# Substitutions in a minibinder against a PemK/MazF family toxin

The target was a type II toxin-antitoxin system PemK/MazF family toxin from Bacteroidales.

Target sequence: MVVSSVEQREIVEVPFIMPDGSILPHPALVISRNELQEDEDGMFYAVLISTKNHFPEYTIKIQDEWLNKPLGKQSFFITHLVNMFNVSDVMKRNNRFIKKNHFDEVIDVIINNIIG

Starting minibinder sequence: MDEERVKEIILRVVFKGEELTEEDKKIIAPFFTPKQFADVVRFLKRLKKTASPEVVEFKAEFTVEQKALQLEYFKKDQ

Structure prediction before any mutation:
């Protein structure tokens, strides 16, 4: 699959290196503005998603109604895990998006609880 | 400890243009695929054109720290 761009508020699957060295696709929420991709040769930032809640003070429980397509398992935005990716890293897309008002809440958590 | 070595490898490639040794490749492999590493280097080389060395060093450090946190988080899923 050739990916030329992703959208802010889109959930895409990106490569994650497992402890044994294998690479698995893993969901992540695109948080950066679309202009960053154009300005920086496909670069974007995303918050990782997991079914595990190892650090509850840094996670946001995802509600099915926040997404146009639910994830199918109880999942969490892991707000302290923000990583840089390239659009060419995207392994899988499912046309999945978070609604704007809930996206803004996630961004507020990142700004206030991780940055501040 | 490996975070600091990974950061040092990134900065050496970005500022001095040196090739990765086979030892370097082993040290960075848990943190980056070869493509991911190349993308990080490319970004930092572009950043170097407009930002101070201190900013480039901070960004390299931040990137490695985020990868390390990601690795630790998903180790618990073993």

All structures and binding outcomes described here were computed predictions, and none was measured experimentally.

1. Carrying D39V, the binder formed a predicted interaction about as strong as that of the starting design, which remained the incumbent. Asp39, in the binder's third helix, had sat near the like-charged target Asp89, whereas valine packed against target Met84 and Asn86. Binder Lys35, however, lost its salt bridge to Asp89 and its hydrogen bond to target Ser88, possibly offsetting any benefit.

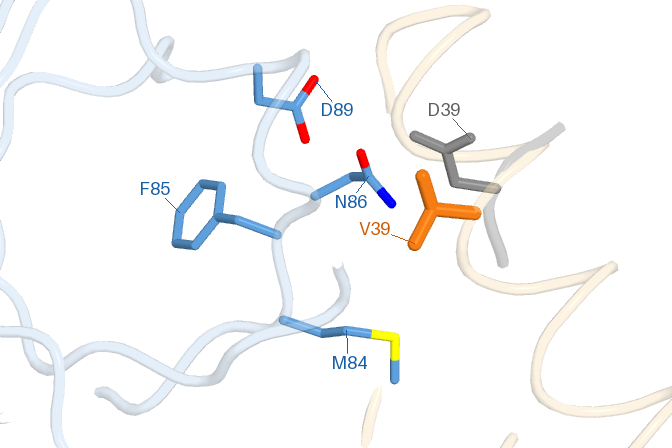
D39V, with the old side chain in gray, the new one in orange, and target Met84, Phe85, Asn86 and Asp89 in blue. The close-ups each come from a single predicted structure, whose polar contacts are dashed; the text follows the consensus of the predictions, so the two can differ.

2. I27L in the binder was expected to leave affinity intact, and the incumbent was retained. Neither isomer made steady contact with the target from this position in the second helix.

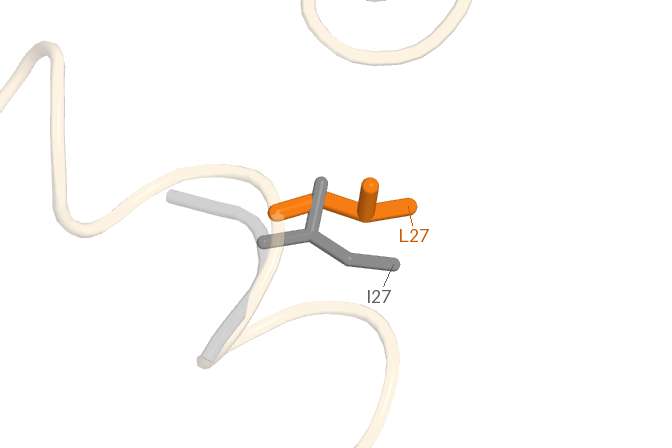
I27L, with no target residue close enough to be drawn.

3. When the binder carried Q70Y, its predicted affinity fell sharply. Gln70, in the fourth helix, had rested against target Phe16 and Leu48 and hydrogen-bonded to Asn83. The candidate could not be placed reliably on the target, perhaps because a rigid aromatic ring did not fit where the slender amide had lain.

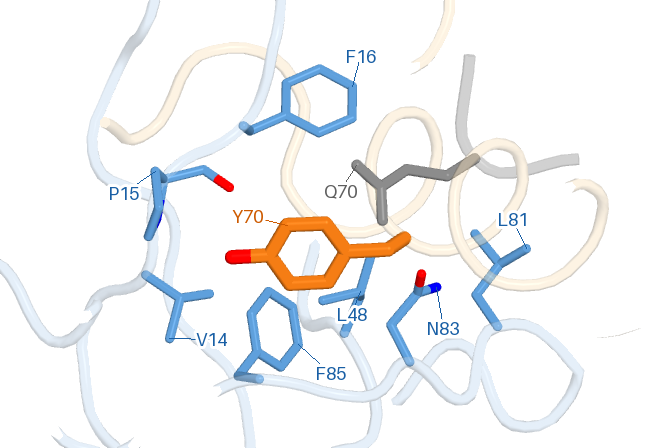
Q70Y laid onto the incumbent's pose, with target residues including Phe16, Leu48, Leu81 and Asn83.

4. With Q70M, the modelled interaction was far weaker than the incumbent's, and the binding geometry was again uncertain. Methionine is close to glutamine in size but lacks its amide, which suggested that the hydrogen bond to target Asn83 mattered and that bulk alone did not explain the previous loss.

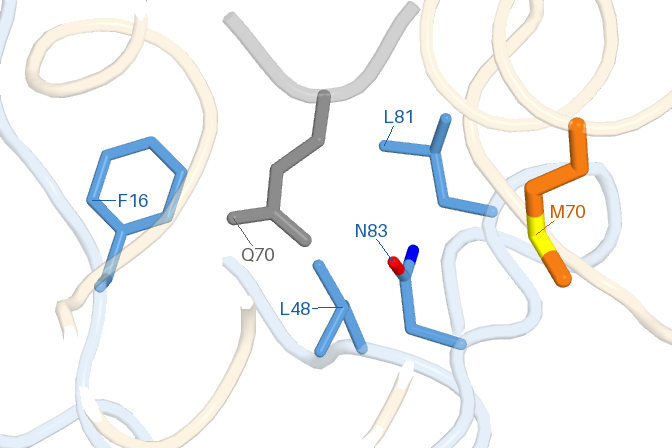
Q70M laid onto the incumbent's pose, beside target Phe16, Leu48, Leu81 and Asn83.

5. L69M was expected to leave affinity essentially unchanged and was not adopted. Methionine lay against target Leu81 as leucine had, so this fourth-helix position appeared to accept either hydrophobic side chain.

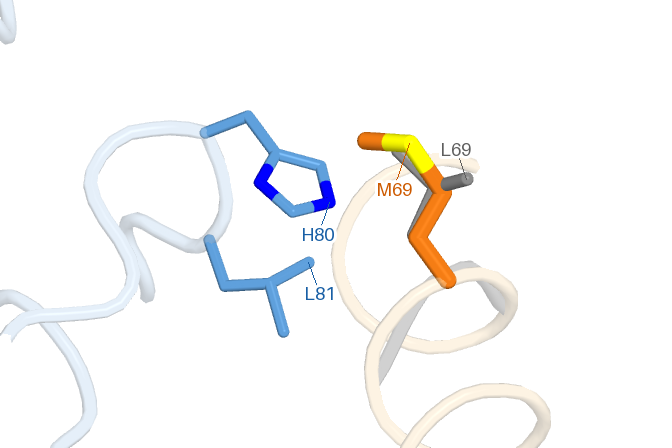
L69M beside target His80 and Leu81.

6. When the binder carried R46P and Q70Y together, predicted affinity dropped steeply, and no dependable binding mode emerged. Arg46, in the third helix, had formed a salt bridge with target Glu40. Proline removed that charge and may have distorted the helix, but Q70Y alone had already caused a large loss, so the proline's contribution was unknown.

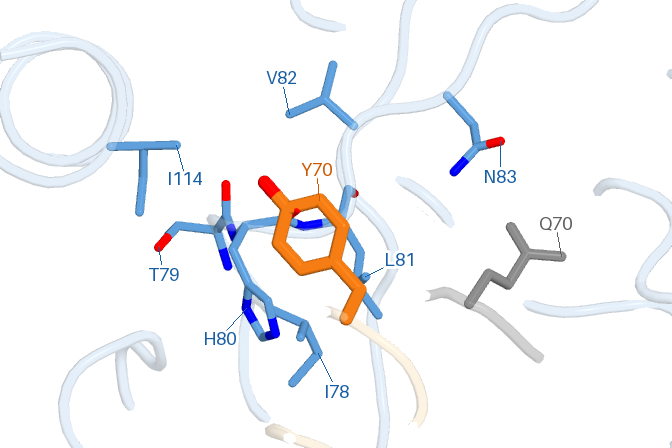
Q70Y in the double substitution, laid onto the incumbent's pose, with target residues including His80, Leu81, Val82 and Asn83.

7. Carrying K35A and R46E, the binder formed a weaker predicted interaction than the incumbent, with its placement in doubt. Binder Lys35 and Arg46 had paired with target Asp89 and Glu40, respectively. Removing one positive charge and reversing the other probably suited this acidic surface poorly, although the two effects could not be separated.

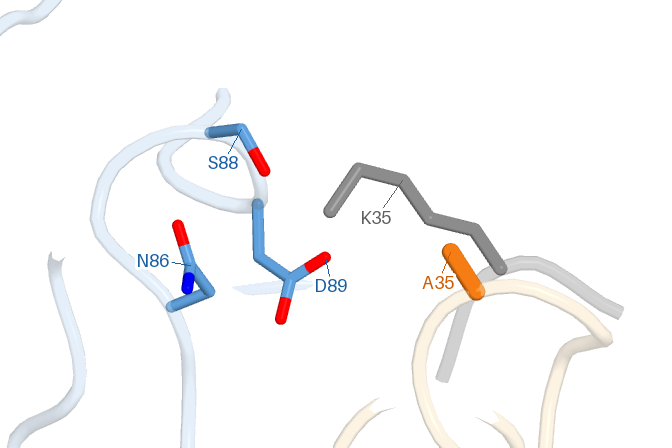
K35A beside target Asn86, Ser88 and Asp89.

8. K45R and F74L together were expected to preserve affinity, and the incumbent stood. Position 45, in the third helix, had no lasting target contact with either residue. In the fourth helix, Phe74 had touched target Phe16, His26 and Ser50, whereas leucine met Met18 and Pro19, apparently an even exchange.

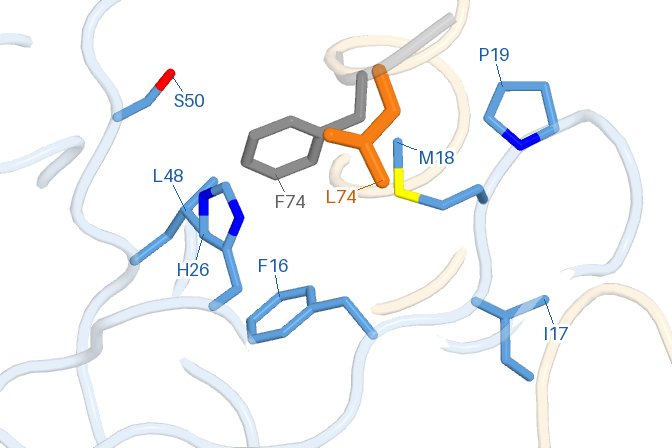
F74L among target residues including Phe16, Met18, Pro19, His26 and Ser50.

9. When the binder carried Q78F, its computed affinity held steady, and the substitution was set aside. The terminal glutamine had lacked a stable partner, while phenylalanine reached target Met18 and Pro19. Packing gained at a presumably mobile chain end may have been worth little.

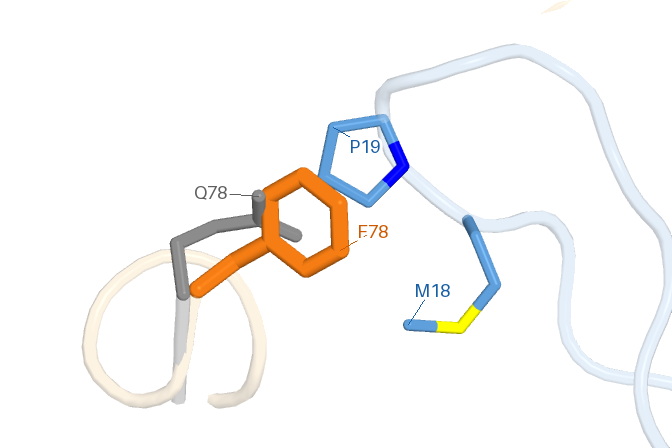
Q78F beside target Met18 and Pro19.

10. Carrying K76L, the binder formed a far stronger predicted interaction, and this candidate became the incumbent. Lys76, late in the fourth helix, had touched only target His54, but leucine covered both His54 and Phe55. A nonpolar side chain plausibly suited these rings better than a charged one. Nearby, binder Tyr73 gained packing with target Leu48 and Ser50 while losing its hydrogen bond to the His54 backbone, and binder Phe74 traded target Ser50 for Met18.

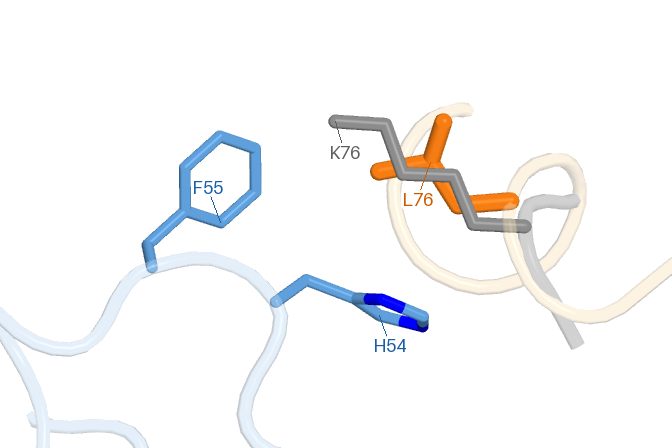
K76L beside target His54 and Phe55.

11. E65R was expected to raise affinity and was carried forward with K76L. Neither glutamate nor arginine at this fourth-helix position engaged the target steadily, so the contacts did not explain the gain.

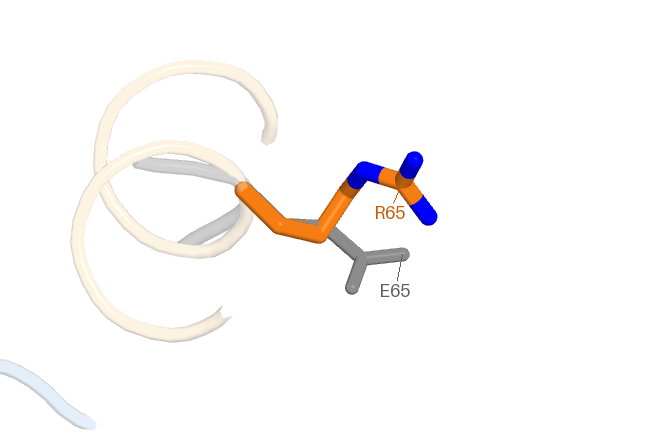
E65R, with no target residue near enough to be shown.

12. Once the binder also carried K67V, its predicted affinity rose, and the substitution joined the incumbent. Lys67, in the fourth helix, had only grazed target Asn83 and Met84, and valine merely brushed Asn83. The benefit may have been indirect: binder Tyr73 gained a hydrogen bond to target Ser50 and binder Asp39 met target Met43, although packing against target Ser88 and Pro19 was lost at binder Lys35 and Leu71, respectively.

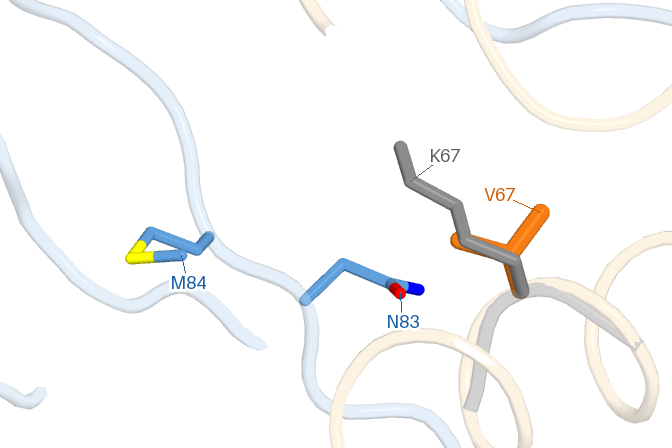
K67V beside target Asn83 and Met84.

13. With Y73L, the modelled interaction was far weaker than the incumbent's. Tyr73, in the fourth helix, had nestled among target Leu48, Ser50, His54, Phe55, Ile78 and Leu81, hydrogen-bonding to Ser50 and the Lys52 backbone. Leucine retained much of the packing but lost the hydrogen bonds and no longer reached Leu48 or Ser50. The site therefore seemed to need tyrosine's reach and polar tip as well as a hydrophobic surface.

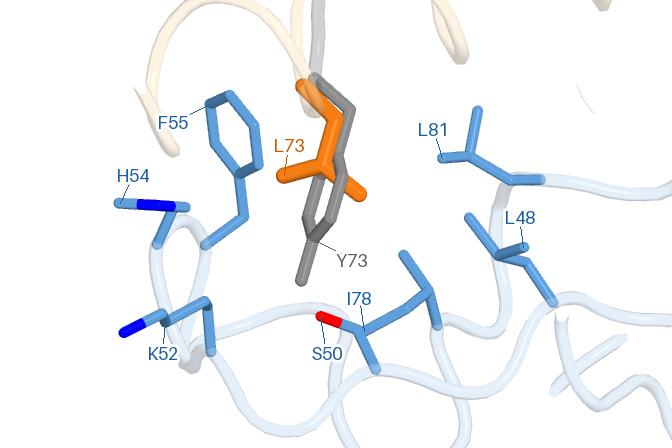
Y73L among target Leu48, Ser50, Lys52, His54, Phe55, Ile78 and Leu81.

14. E3P and K59M together were expected to increase affinity, and both entered the incumbent. Position 3, at the start of the first helix, made no steady target contact before or after. Lys59, in the fourth helix, had formed a hydrogen bond to target Tyr45 that came and went among earlier candidates, whereas methionine scarcely reached that ring. Binder Gln66 gained a backbone hydrogen bond to target Asn83, which may have helped, but neither substitution could be credited alone.

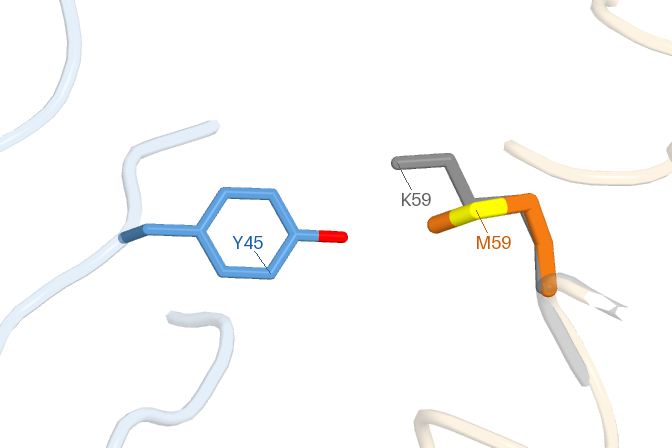
K59M beside target Tyr45.

15. When the binder carried F31W and Q66F, its predicted affinity fell greatly. Either aromatic residue at position 31, in the second helix, only skimmed target Ile17. Gln66, in the fourth helix, had hydrogen-bonded to the backbone of target His80 and Val82 and, through its own backbone, to Asn83. Phenylalanine replaced these bonds with packing against target Val82 and Ile114. That exchange was the likelier cause, though Q66F was not examined alone.

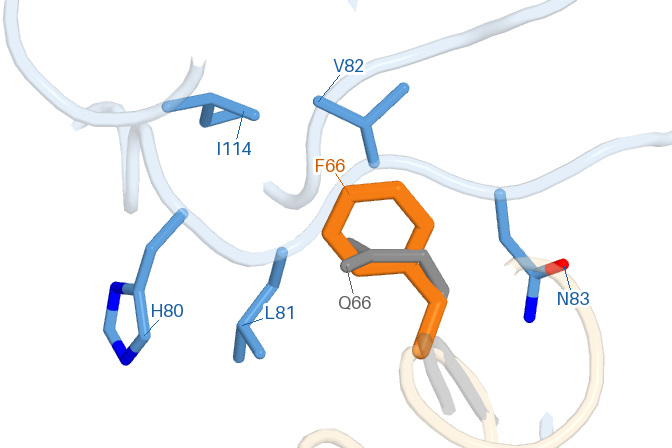
Q66F beside target His80, Leu81, Val82, Asn83 and Ile114.

16. Carrying I28V, the binder roughly matched the incumbent in predicted binding and did not replace it. Neither residue engaged the target steadily from the second helix. The backbone hydrogen bond from binder Gln66 to target Asn83 disappeared, suggesting that this particular bond was dispensable.

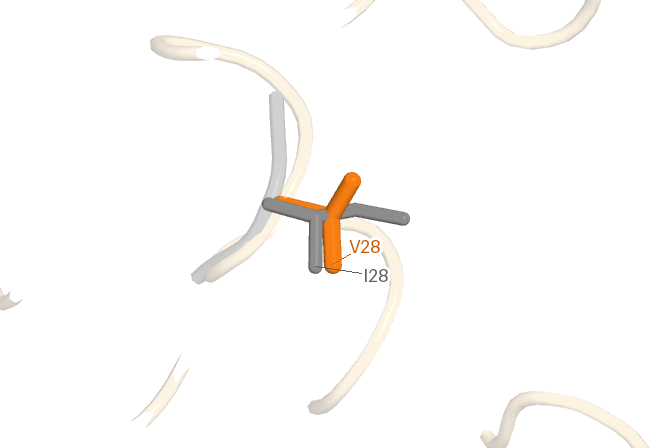
I28V, with no target residue within drawing distance.

17. K16N was expected to leave affinity intact and was not kept. Both lysine and asparagine at this first-helix position lacked a persistent partner on the target.

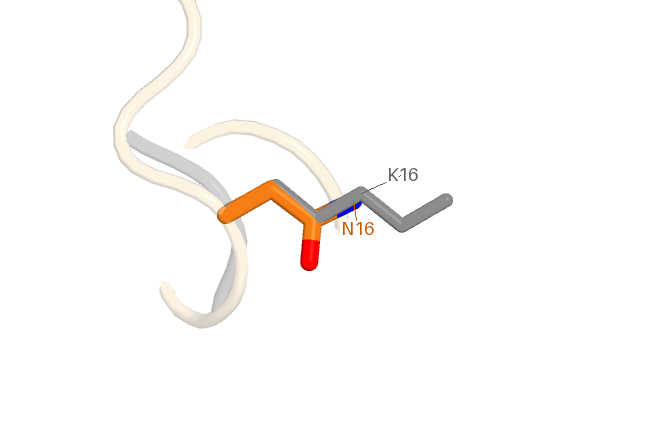
K16N, with no target residue close enough to appear.

The best design overall was candidate 14, which combined E3P, K59M, E65R, K67V and K76L. It was predicted to bind far better than the starting design, and its interface was modelled with confidence.

Final minibinder sequence: MDPERVKEIILRVVFKGEELTEEDKKIIAPFFTPKQFADVVRFLKRLKKTASPEVVEFMAEFTVRQVALQLEYFKLDQ

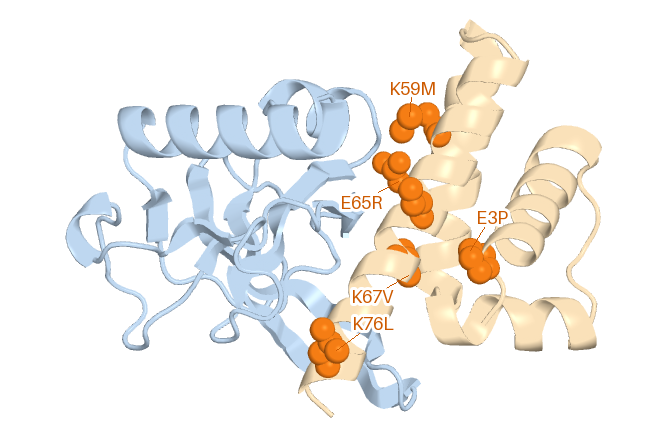
The final complex, with the target in pale blue, the binder in pale orange, and side chains that differ from the start as orange spheres.

The predictions favored an interface built chiefly on the binder's fourth helix, with hydrogen-bonding residues set among hydrophobic ones. They favored glutamine at 66 against the backbone of target His80 and Val82, glutamine at 70 against target Phe16 and Asn83, tyrosine at 73 reaching target Ser50 and Lys52, and leucine at 76 over target His54 and Phe55. Binder positions 69 and 74 tolerated the alternative hydrophobic residues tried. Arg65, Val67 and the pair of Pro3 and Met59 were also favored in the binder, despite little or no direct contact.

In the third helix, the favored design kept nonpolar Val40 and Phe43 against target Met84, although neither was varied, and positively charged Lys35 and Arg46 facing target Asp89, Glu40 and Asp41. The predictions argued against giving up both of those charges, replacing Gln70 with tyrosine or methionine, shortening Tyr73 to leucine and, less certainly, trading the hydrogen bonds of Gln66 for aromatic packing.